Scientist: Our target is a DUF7282 domain-containing protein from Halomonas, and the binder is a 94-residue minibinder.

Target sequence: MMLRYSLAAAALTFGLAGTAAAQSLEVSAQSAGDTATVDAVDVDEAAFVVVHESDAEGNIVAPASIGHAAVAAGVETAIRIPLEREVTAGERLFVMLHRDSGEPGVYEFGPGSVDVDPPMIREGKPVVRPVPVQ

Starting binder: SRKLPKTAAQARKKLEDFQREFEEIKARPSLKKAKDLYGRLLETALNAEIIVGTFEEEGIDSEEEERQYVELDAIGKESFALLDEIMRLIKRLQ

Structure prediction before any mutation:
């Protein structure tokens, strides 16, 4: 009689915390002024939180933006974003996550410079939140 | 509603025009043209995804809206896939 171990142990489900990253972006309605506020971000890599404005039809304007802030991997809360202009009640803004793929902590994405810090894509979609200015 | 069917059809045509423009750029590479195409497609793709998100948030109340939603969602995903292809060309040309 011979018992041999099989390597069927490869079917072990360890319940490992996978490499699947939760990426989230929580943004509330904005106050008028020269600063945007983002409630929370949760990213698995260094990133930027970027504010895009609307055009006259209410559509997002991109690749140009009006403000950004760098965020580290993990959770950050209560993020303040200086804007290049004042925003007023009735405007619509779009807050979006971008990768930090160029010079660390330096946001370089924009017209003519789309090859660094591109939008974060999750499941084939950008991570973006439209928000009103009140 | 006439807006909903025309909107998806117009978005599909615009994506097809971008795809054709990208084929031209691949045939005669230009870093400037590739970056310009990327920006124009990105703006269009983001607006499609924002409309899709509005449907998801507010609900879909008819078969026509469902067809609009499904087609715009596909267009958005195809647009971001094309943006990835354009980015690979940009990286190669630099």
């Amino acid at each position: 009689m011979m018992l041999r171990y099989s390597l069927a142990a490869a079917a072990l489900t360890f319940g490992l915390a996978g490499t699947a990253a939760a990426q989230s972006l929580e943004v509330s309605a904005q106050s008028a002024g020269d600063t945007a506020t983002v409630d929370a971000v949760d990213v698995d890599e260094a990133a930027f939180v970027v504010v895009h404005e609307s055009d006259a039809e209410g559509n997002i304007v991109a690749p140009a933006s009006i403000g950004h802030a760098a965020v580290a991997a993990g959770v950050e809360t209560a993020i303040r974003i200086p804007l290049e202009r004042e925003v007023t009640a009735g405007e619509r803004l779009f807050v979006m996550l971008h990768r930090d793929s160029g010079e660390p902590g330096v946001y370089e994405f924009g017209p003519g410079s789309v090859d660094v810090d591109p939008p974060m894509i999750r499941e084939g979609k950008p991570v973006v939140r439209p928000v009103p200015v009140q | 509603s006439r807006k909903l069917p025309k909107t998806a059809a117009q978005a599909r045509k615009k994506l097809e025009d971008f795809q054709r423009e990208f084929e031209e750029i691949k045939a005669r590479p230009s870093l400037k043209k590739a970056k310009d195409l990327y920006g124009r497609l990105l703006e269009t793709a983001l607006n499609a995804e924002i409309i899709v998100g509005t449907f998801e948030e507010e609900g879909i109340d008819s078969e026509e809206e469902e067809r609009q939603y499904v087609e715009l969602d596909a267009i958005g995903k195809e647009s971001f896939a094309l943006l990835d292809e354009i980015m690979r060309l940009i990286k190669r040309l630099q």

What is the site like?

Colleague: The target offers a largely hydrophobic patch, including I60, F94, M96, F109 and P126, bordered by charged R92, D115 and K125. The binder covers it with helices 2 and 3. All structures and outcomes here are computed predictions, not measurements. Each variant builds on the best design so far, the reference.

Scientist: Will the target be bound less tightly after D73->Y/M87->Y/K91->H?

Colleague: No, about equally tightly by prediction, so the reference stays. Binder Y73 gives up a salt bridge to target K125, while Y87 gains a hydrogen bond to the backbone of target D115 and packing against target P118. These may cancel out. Binder position 91 makes no lasting contact either way.

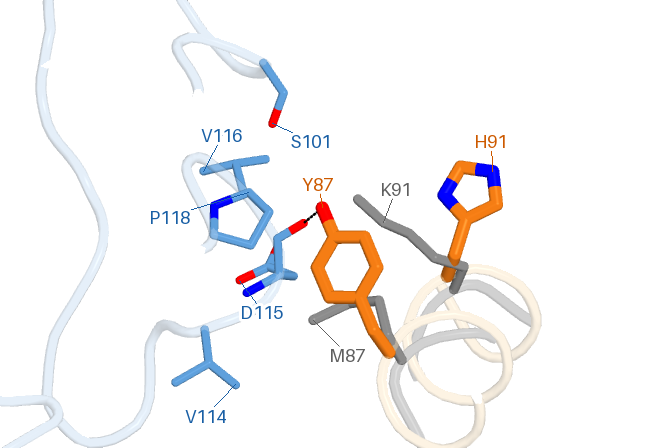
M87->Y/K91->H near target D115 and P118, with old side chains gray, new ones orange and target residues blue. Each close-up shows one of several predicted models, with close polar atoms joined by dashes; only those that persist from model to model count as bonds in the text.

Scientist: Does L42->H/N47->L weaken or strengthen the association?

Colleague: It is predicted to weaken it greatly, and the binder can no longer be placed reliably. Binder L42 rests against target F109 and P119 in the reference, and N47 hydrogen-bonds to the backbone of target I60. Polar histidine may suit that greasy spot poorly, and leucine's side chain cannot hydrogen-bond.

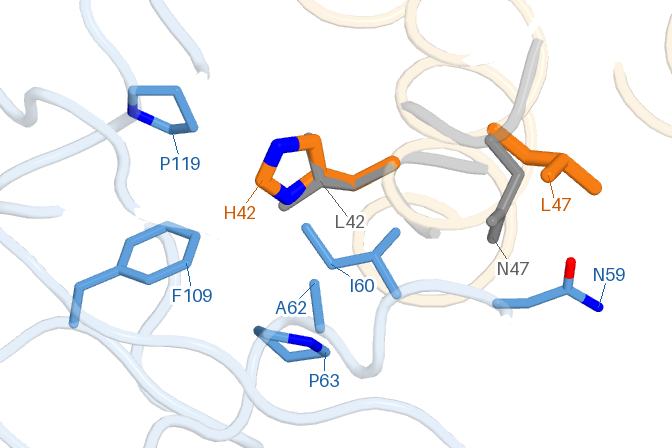
L42->H/N47->L laid onto the earlier design's pose, near target N59, I60, F109 and P119.

Scientist: Suppose P5->S/T54->E were introduced. What would happen to binding?

Colleague: It is expected to improve, and this becomes the reference. Binder T54 has no stable partner, whereas E54 forms a salt bridge with target R92. That pairing is the likely reason, since neither residue at binder position 5 holds a contact, but the edits are not separated.

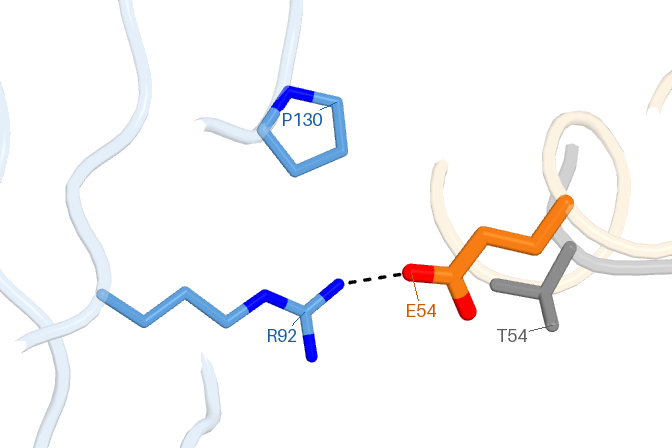
T54->E beside target R92 and P130.

Scientist: What does E49->Y/I50->A do to the strength of the complex?

Colleague: It weakens the modelled complex sharply. Binder Y49 hydrogen-bonds to the backbone of target G124, but target K125 loses its salt bridges to binder positions 49 and 73. Where I50 touches target I60, F94 and V128, alanine reaches only F94. Either loss could matter.

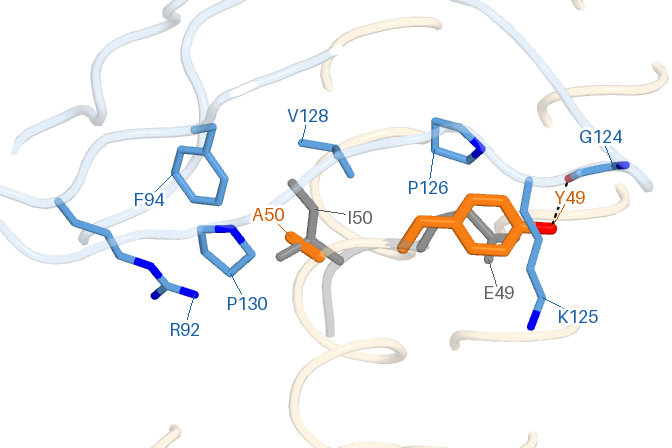
E49->Y/I50->A near target F94, G124, K125 and V128.

Scientist: Is K35->R/L42->R/E43->Q an improvement or a regression?

Colleague: A large predicted regression, with no trustworthy placement of the binder. In the reference, K35 leans on target V114, L42 on target A62, F109 and P119, and E43 hydrogen-bonds to the backbone of target A62. Burying a charge at 42 is a plausible culprit, echoing the histidine variant, though neither isolates that position.

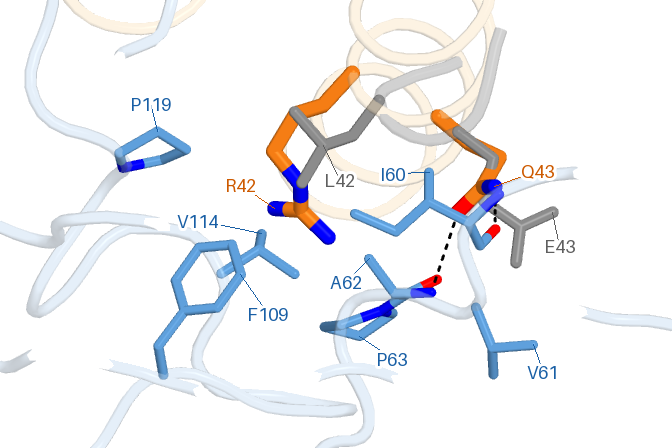
L42->R/E43->Q near target A62, F109 and P119.

Scientist: How does I50->F compare with the reference in affinity?

Colleague: Its predicted affinity falls far short. The ring keeps isoleucine's partners and adds target P130, but binder E49 loses its packing against target P126, and binder F80 against target I121. The extra bulk may disturb the fit of the surrounding interface.

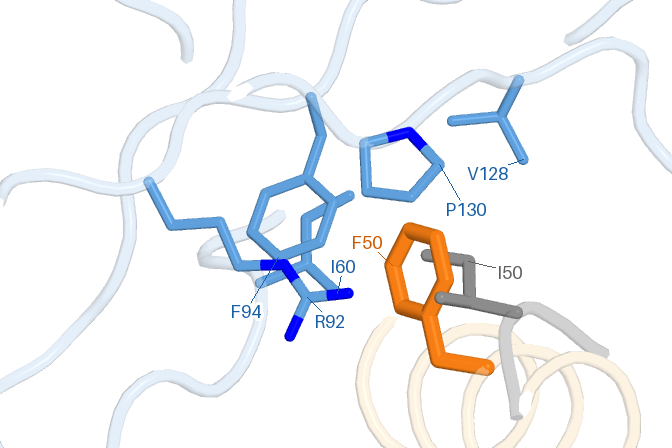
I50->F among target I60, F94, V128 and P130.

Scientist: Will the target be bound less tightly after N47->Y/F80->Y/Q94->Y?

Colleague: Yes, much less tightly in the prediction. Binder Y47 still meets target N59 but loses the hydrogen bond to the backbone of target I60. Binder positions 80 and 94 keep their partners, so suspicion falls on 47, although a hydroxyl beside target I121 and P126 could also be costly.

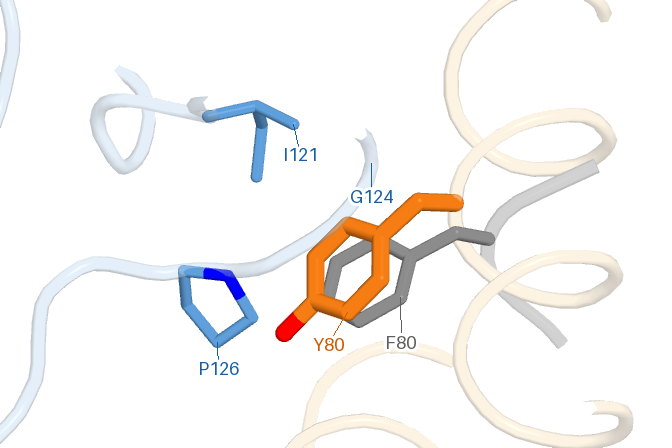
F80->Y beside target I121, G124 and P126.

Scientist: Does Y38->F/E43->D weaken or strengthen the association?

Colleague: It weakens the computed association considerably. Binder F38 retains the contact with target V114. D43, one carbon shorter than glutamate, loses its hydrogen bond to the backbone of target A62 and only grazes that loop. This suggests that reach matters even when charge is unchanged.

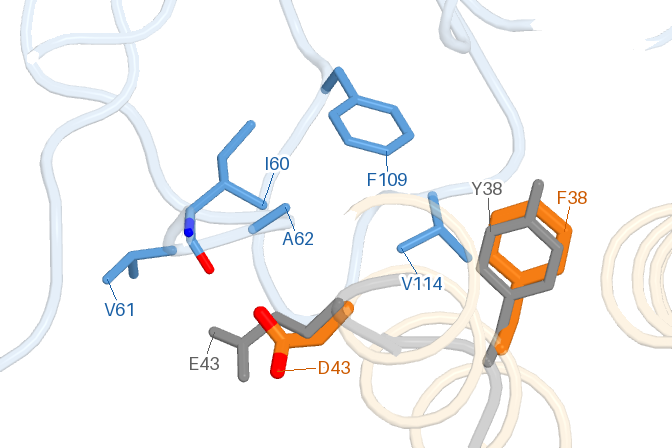
Y38->F/E43->D near target V61, A62 and V114.

Scientist: What would happen to binding with L46->F/N47->L/M87->R?

Colleague: It is expected to weaken greatly. Binder F46 adds target A62 and P119 to leucine's partners, but the binder shifts, and positions 43 and 47 lose their hydrogen bonds to the target backbone. Binder R87 also sits near the like charge of target R99. Crowding, lost bonds and repulsion could all contribute.

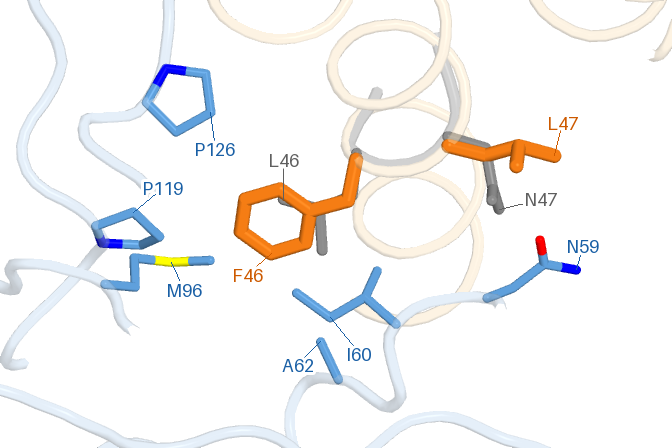
L46->F/N47->L near target N59, I60 and M96, with the old binder laid onto the new pose.

Scientist: What does G39->D/I50->Y/I90->N do to the complex?

Colleague: It weakens it severely, by prediction. Binder D39 gains a hydrogen bond to the backbone of target G112, and position 90 stays peripheral. Y50 bonds to target R92 but leaves target I60 and V128, while binder E54 loses its salt bridge. The new bonds apparently cannot repay those losses.

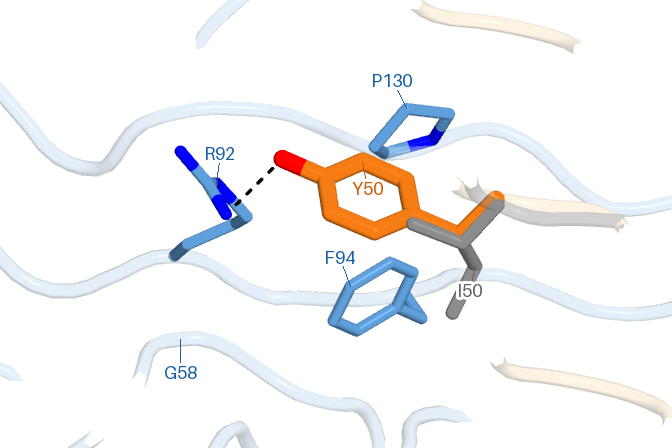
I50->Y near target R92, F94 and P130, with the old binder laid onto the new pose.

Scientist: Is A9->E/I60->V/F80->L in the binder an improvement or a regression?

Colleague: Neither; predicted binding is on par, and the reference stays. Binder positions 9 and 60 lie outside the interface. L80 only brushes the target where F80 sits against target I121 and P126, so that ring seems dispensable.

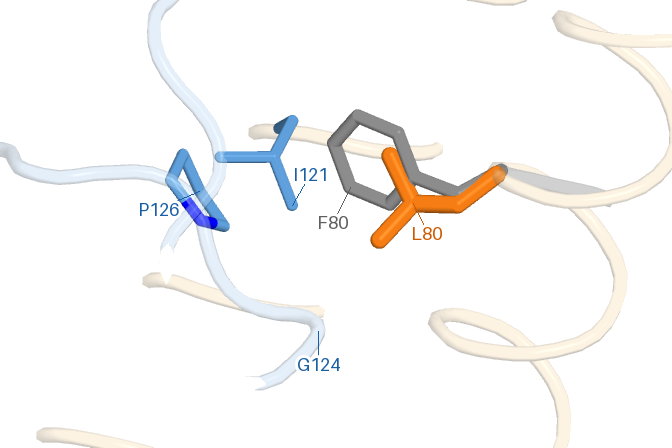
F80->L near target I121, G124 and P126.

Scientist: How does L41->A compare in affinity?

Colleague: It is predicted to match the reference closely and is not carried forward. Neither side chain engages the target, which probably explains the indifference.

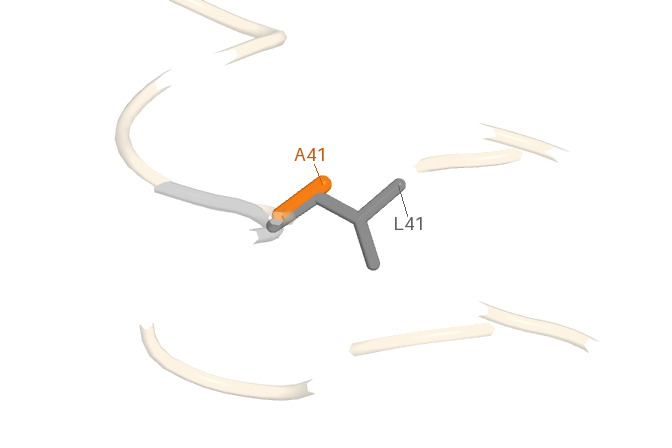
L41->A, with no target residue close enough to draw.

Scientist: Will the target be bound less tightly after K6->I?

Colleague: No, more tightly as modelled, making this the reference. Binder K6 has no lasting contact and I6 merely skims target N59, but neighbouring S5 now hydrogen-bonds to that residue. The benefit may be indirect, through the positioning of the binder's loop.

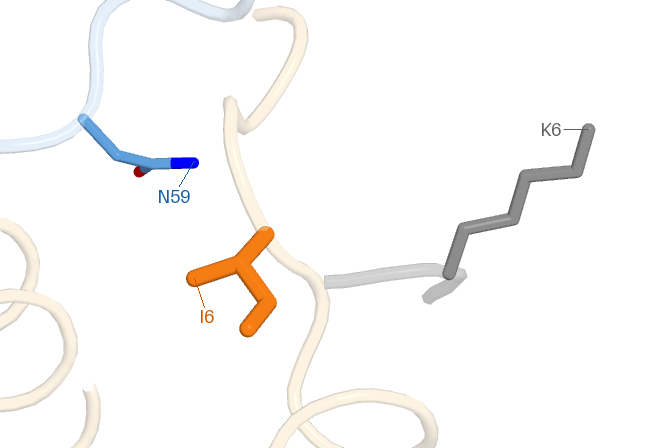
K6->I near target N59, with the old binder laid onto the new pose.

Scientist: Does E54->K/M87->W/Q94->G weaken or strengthen the association?

Colleague: The predicted association is far weaker. Reversing the charge at binder position 54 removes the salt bridge to target R92, and G94 loses the hydrogen bond to target D115. Although W87 bonds to that aspartate's backbone, the binder shifts and E43 loses its bond to target A62. No single edit can be blamed.

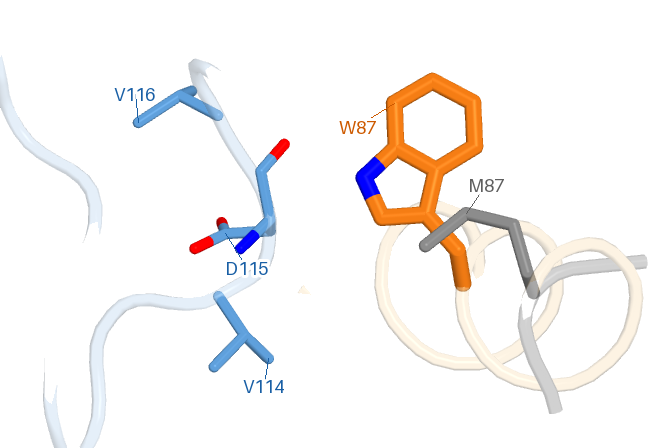
M87->W beside target V114, D115 and V116.

Scientist: Suppose L46->I/I50->F were introduced. What then?

Colleague: Binding is expected to drop steeply. Binder position 46 loses target P126, position 50 loses target I60 and V128, and the pose moves. Since I50->F alone is already damaging, the cost of isoleucine's different branching at 46 remains unclear.

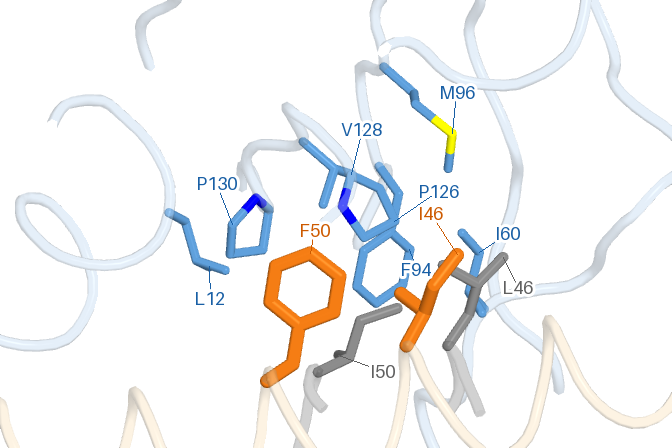
L46->I/I50->F near target I60, F94, M96 and P126.

Scientist: What does A45->W/S79->A/F80->L do to the strength of the complex?

Colleague: It strengthens the predicted complex, and all three edits enter the reference. Binder A45 holds no contact, but W45 lies against target I121, K125 and P126. L80 now meets target G124, and position 79 stays off the interface. Tryptophan's broad ring plausibly takes over the surface that F80 vacates, though it is never tried alone.

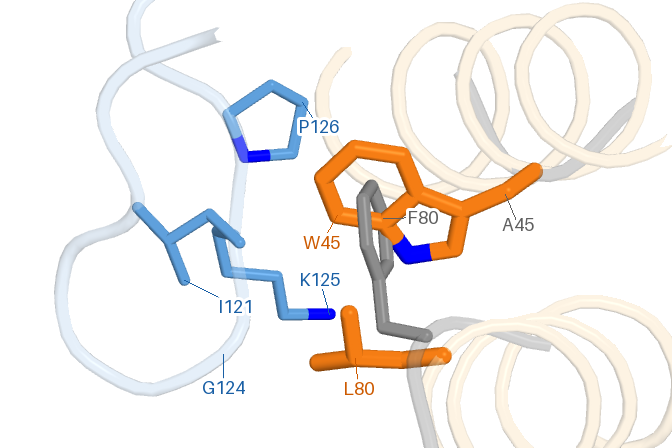
A45->W/F80->L near target I121, G124, K125 and P126.

Scientist: Is S5->Y/I6->L/I90->M an improvement or a regression?

Colleague: A regression in predicted binding. Binder Y5 keeps the backbone hydrogen bond with target N59 and trades the other for one to target R92. L6 stays marginal, and M90 gains contact with target D115. Meanwhile binder W45 loses target K125, and M87 loses target V114. These mixed changes do not clearly explain the result.

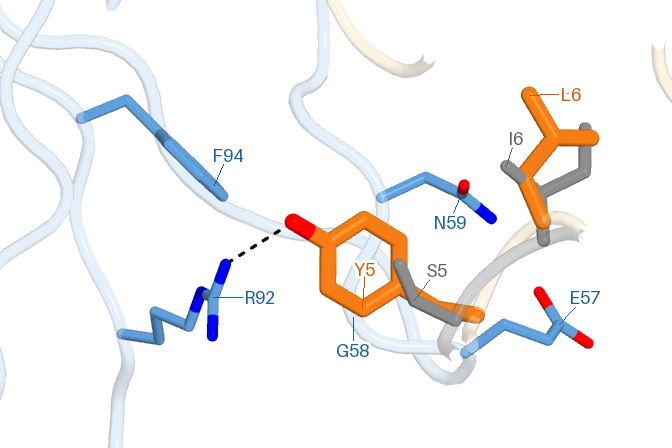
S5->Y/I6->L near target G58, N59 and R92.

Scientist: Which design is best overall?

Colleague: The one carrying P5->S/K6->I/A45->W/T54->E/S79->A/F80->L. It is predicted to bind far better than the start, with a confidently modelled interface.

Its sequence: SRKLSITAAQARKKLEDFQREFEEIKARPSLKKAKDLYGRLLETWLNAEIIVGEFEEEGIDSEEEERQYVELDAIGKEALALLDEIMRLIKRLQ

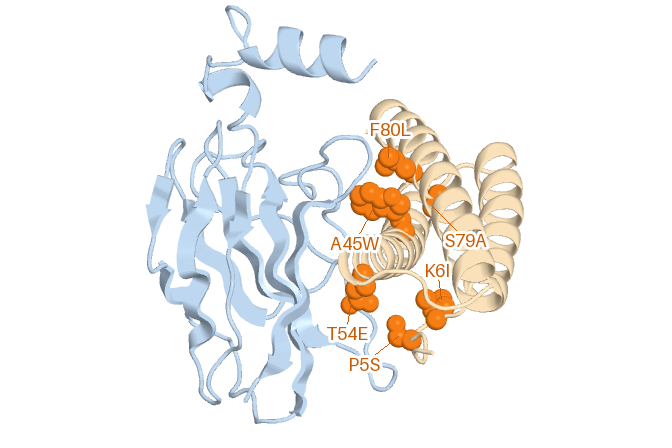
The final complex, with the target pale blue, the binder pale orange and side chains that differ from the start as orange spheres.

Scientist: So what does this target want from a binder?

Colleague: The predictions favor a hydrophobic centre on helix 2: leucine at 42 against target F109, leucine at 46 against target I60, M96 and P126, and isoleucine at 50 against target I60, F94 and V128. Tryptophan at 45, paired with leucine at 80, extends it.

Around that centre, they favor binder E43 and N47 for hydrogen bonds to the target backbone, and acidic residues at 49 and 73 for target K125 and at 54 for target R92. At the edges, binder S5, with I6 beside it, engages target N59, while M87 and Q94 meet target D115.

They argue most directly against an aromatic ring at 50. Combined edits also suggest avoiding polar or charged residues at 42, shorter side chains at 43 or 50, and loss of the amide at 47 or the acids at 49 and 54.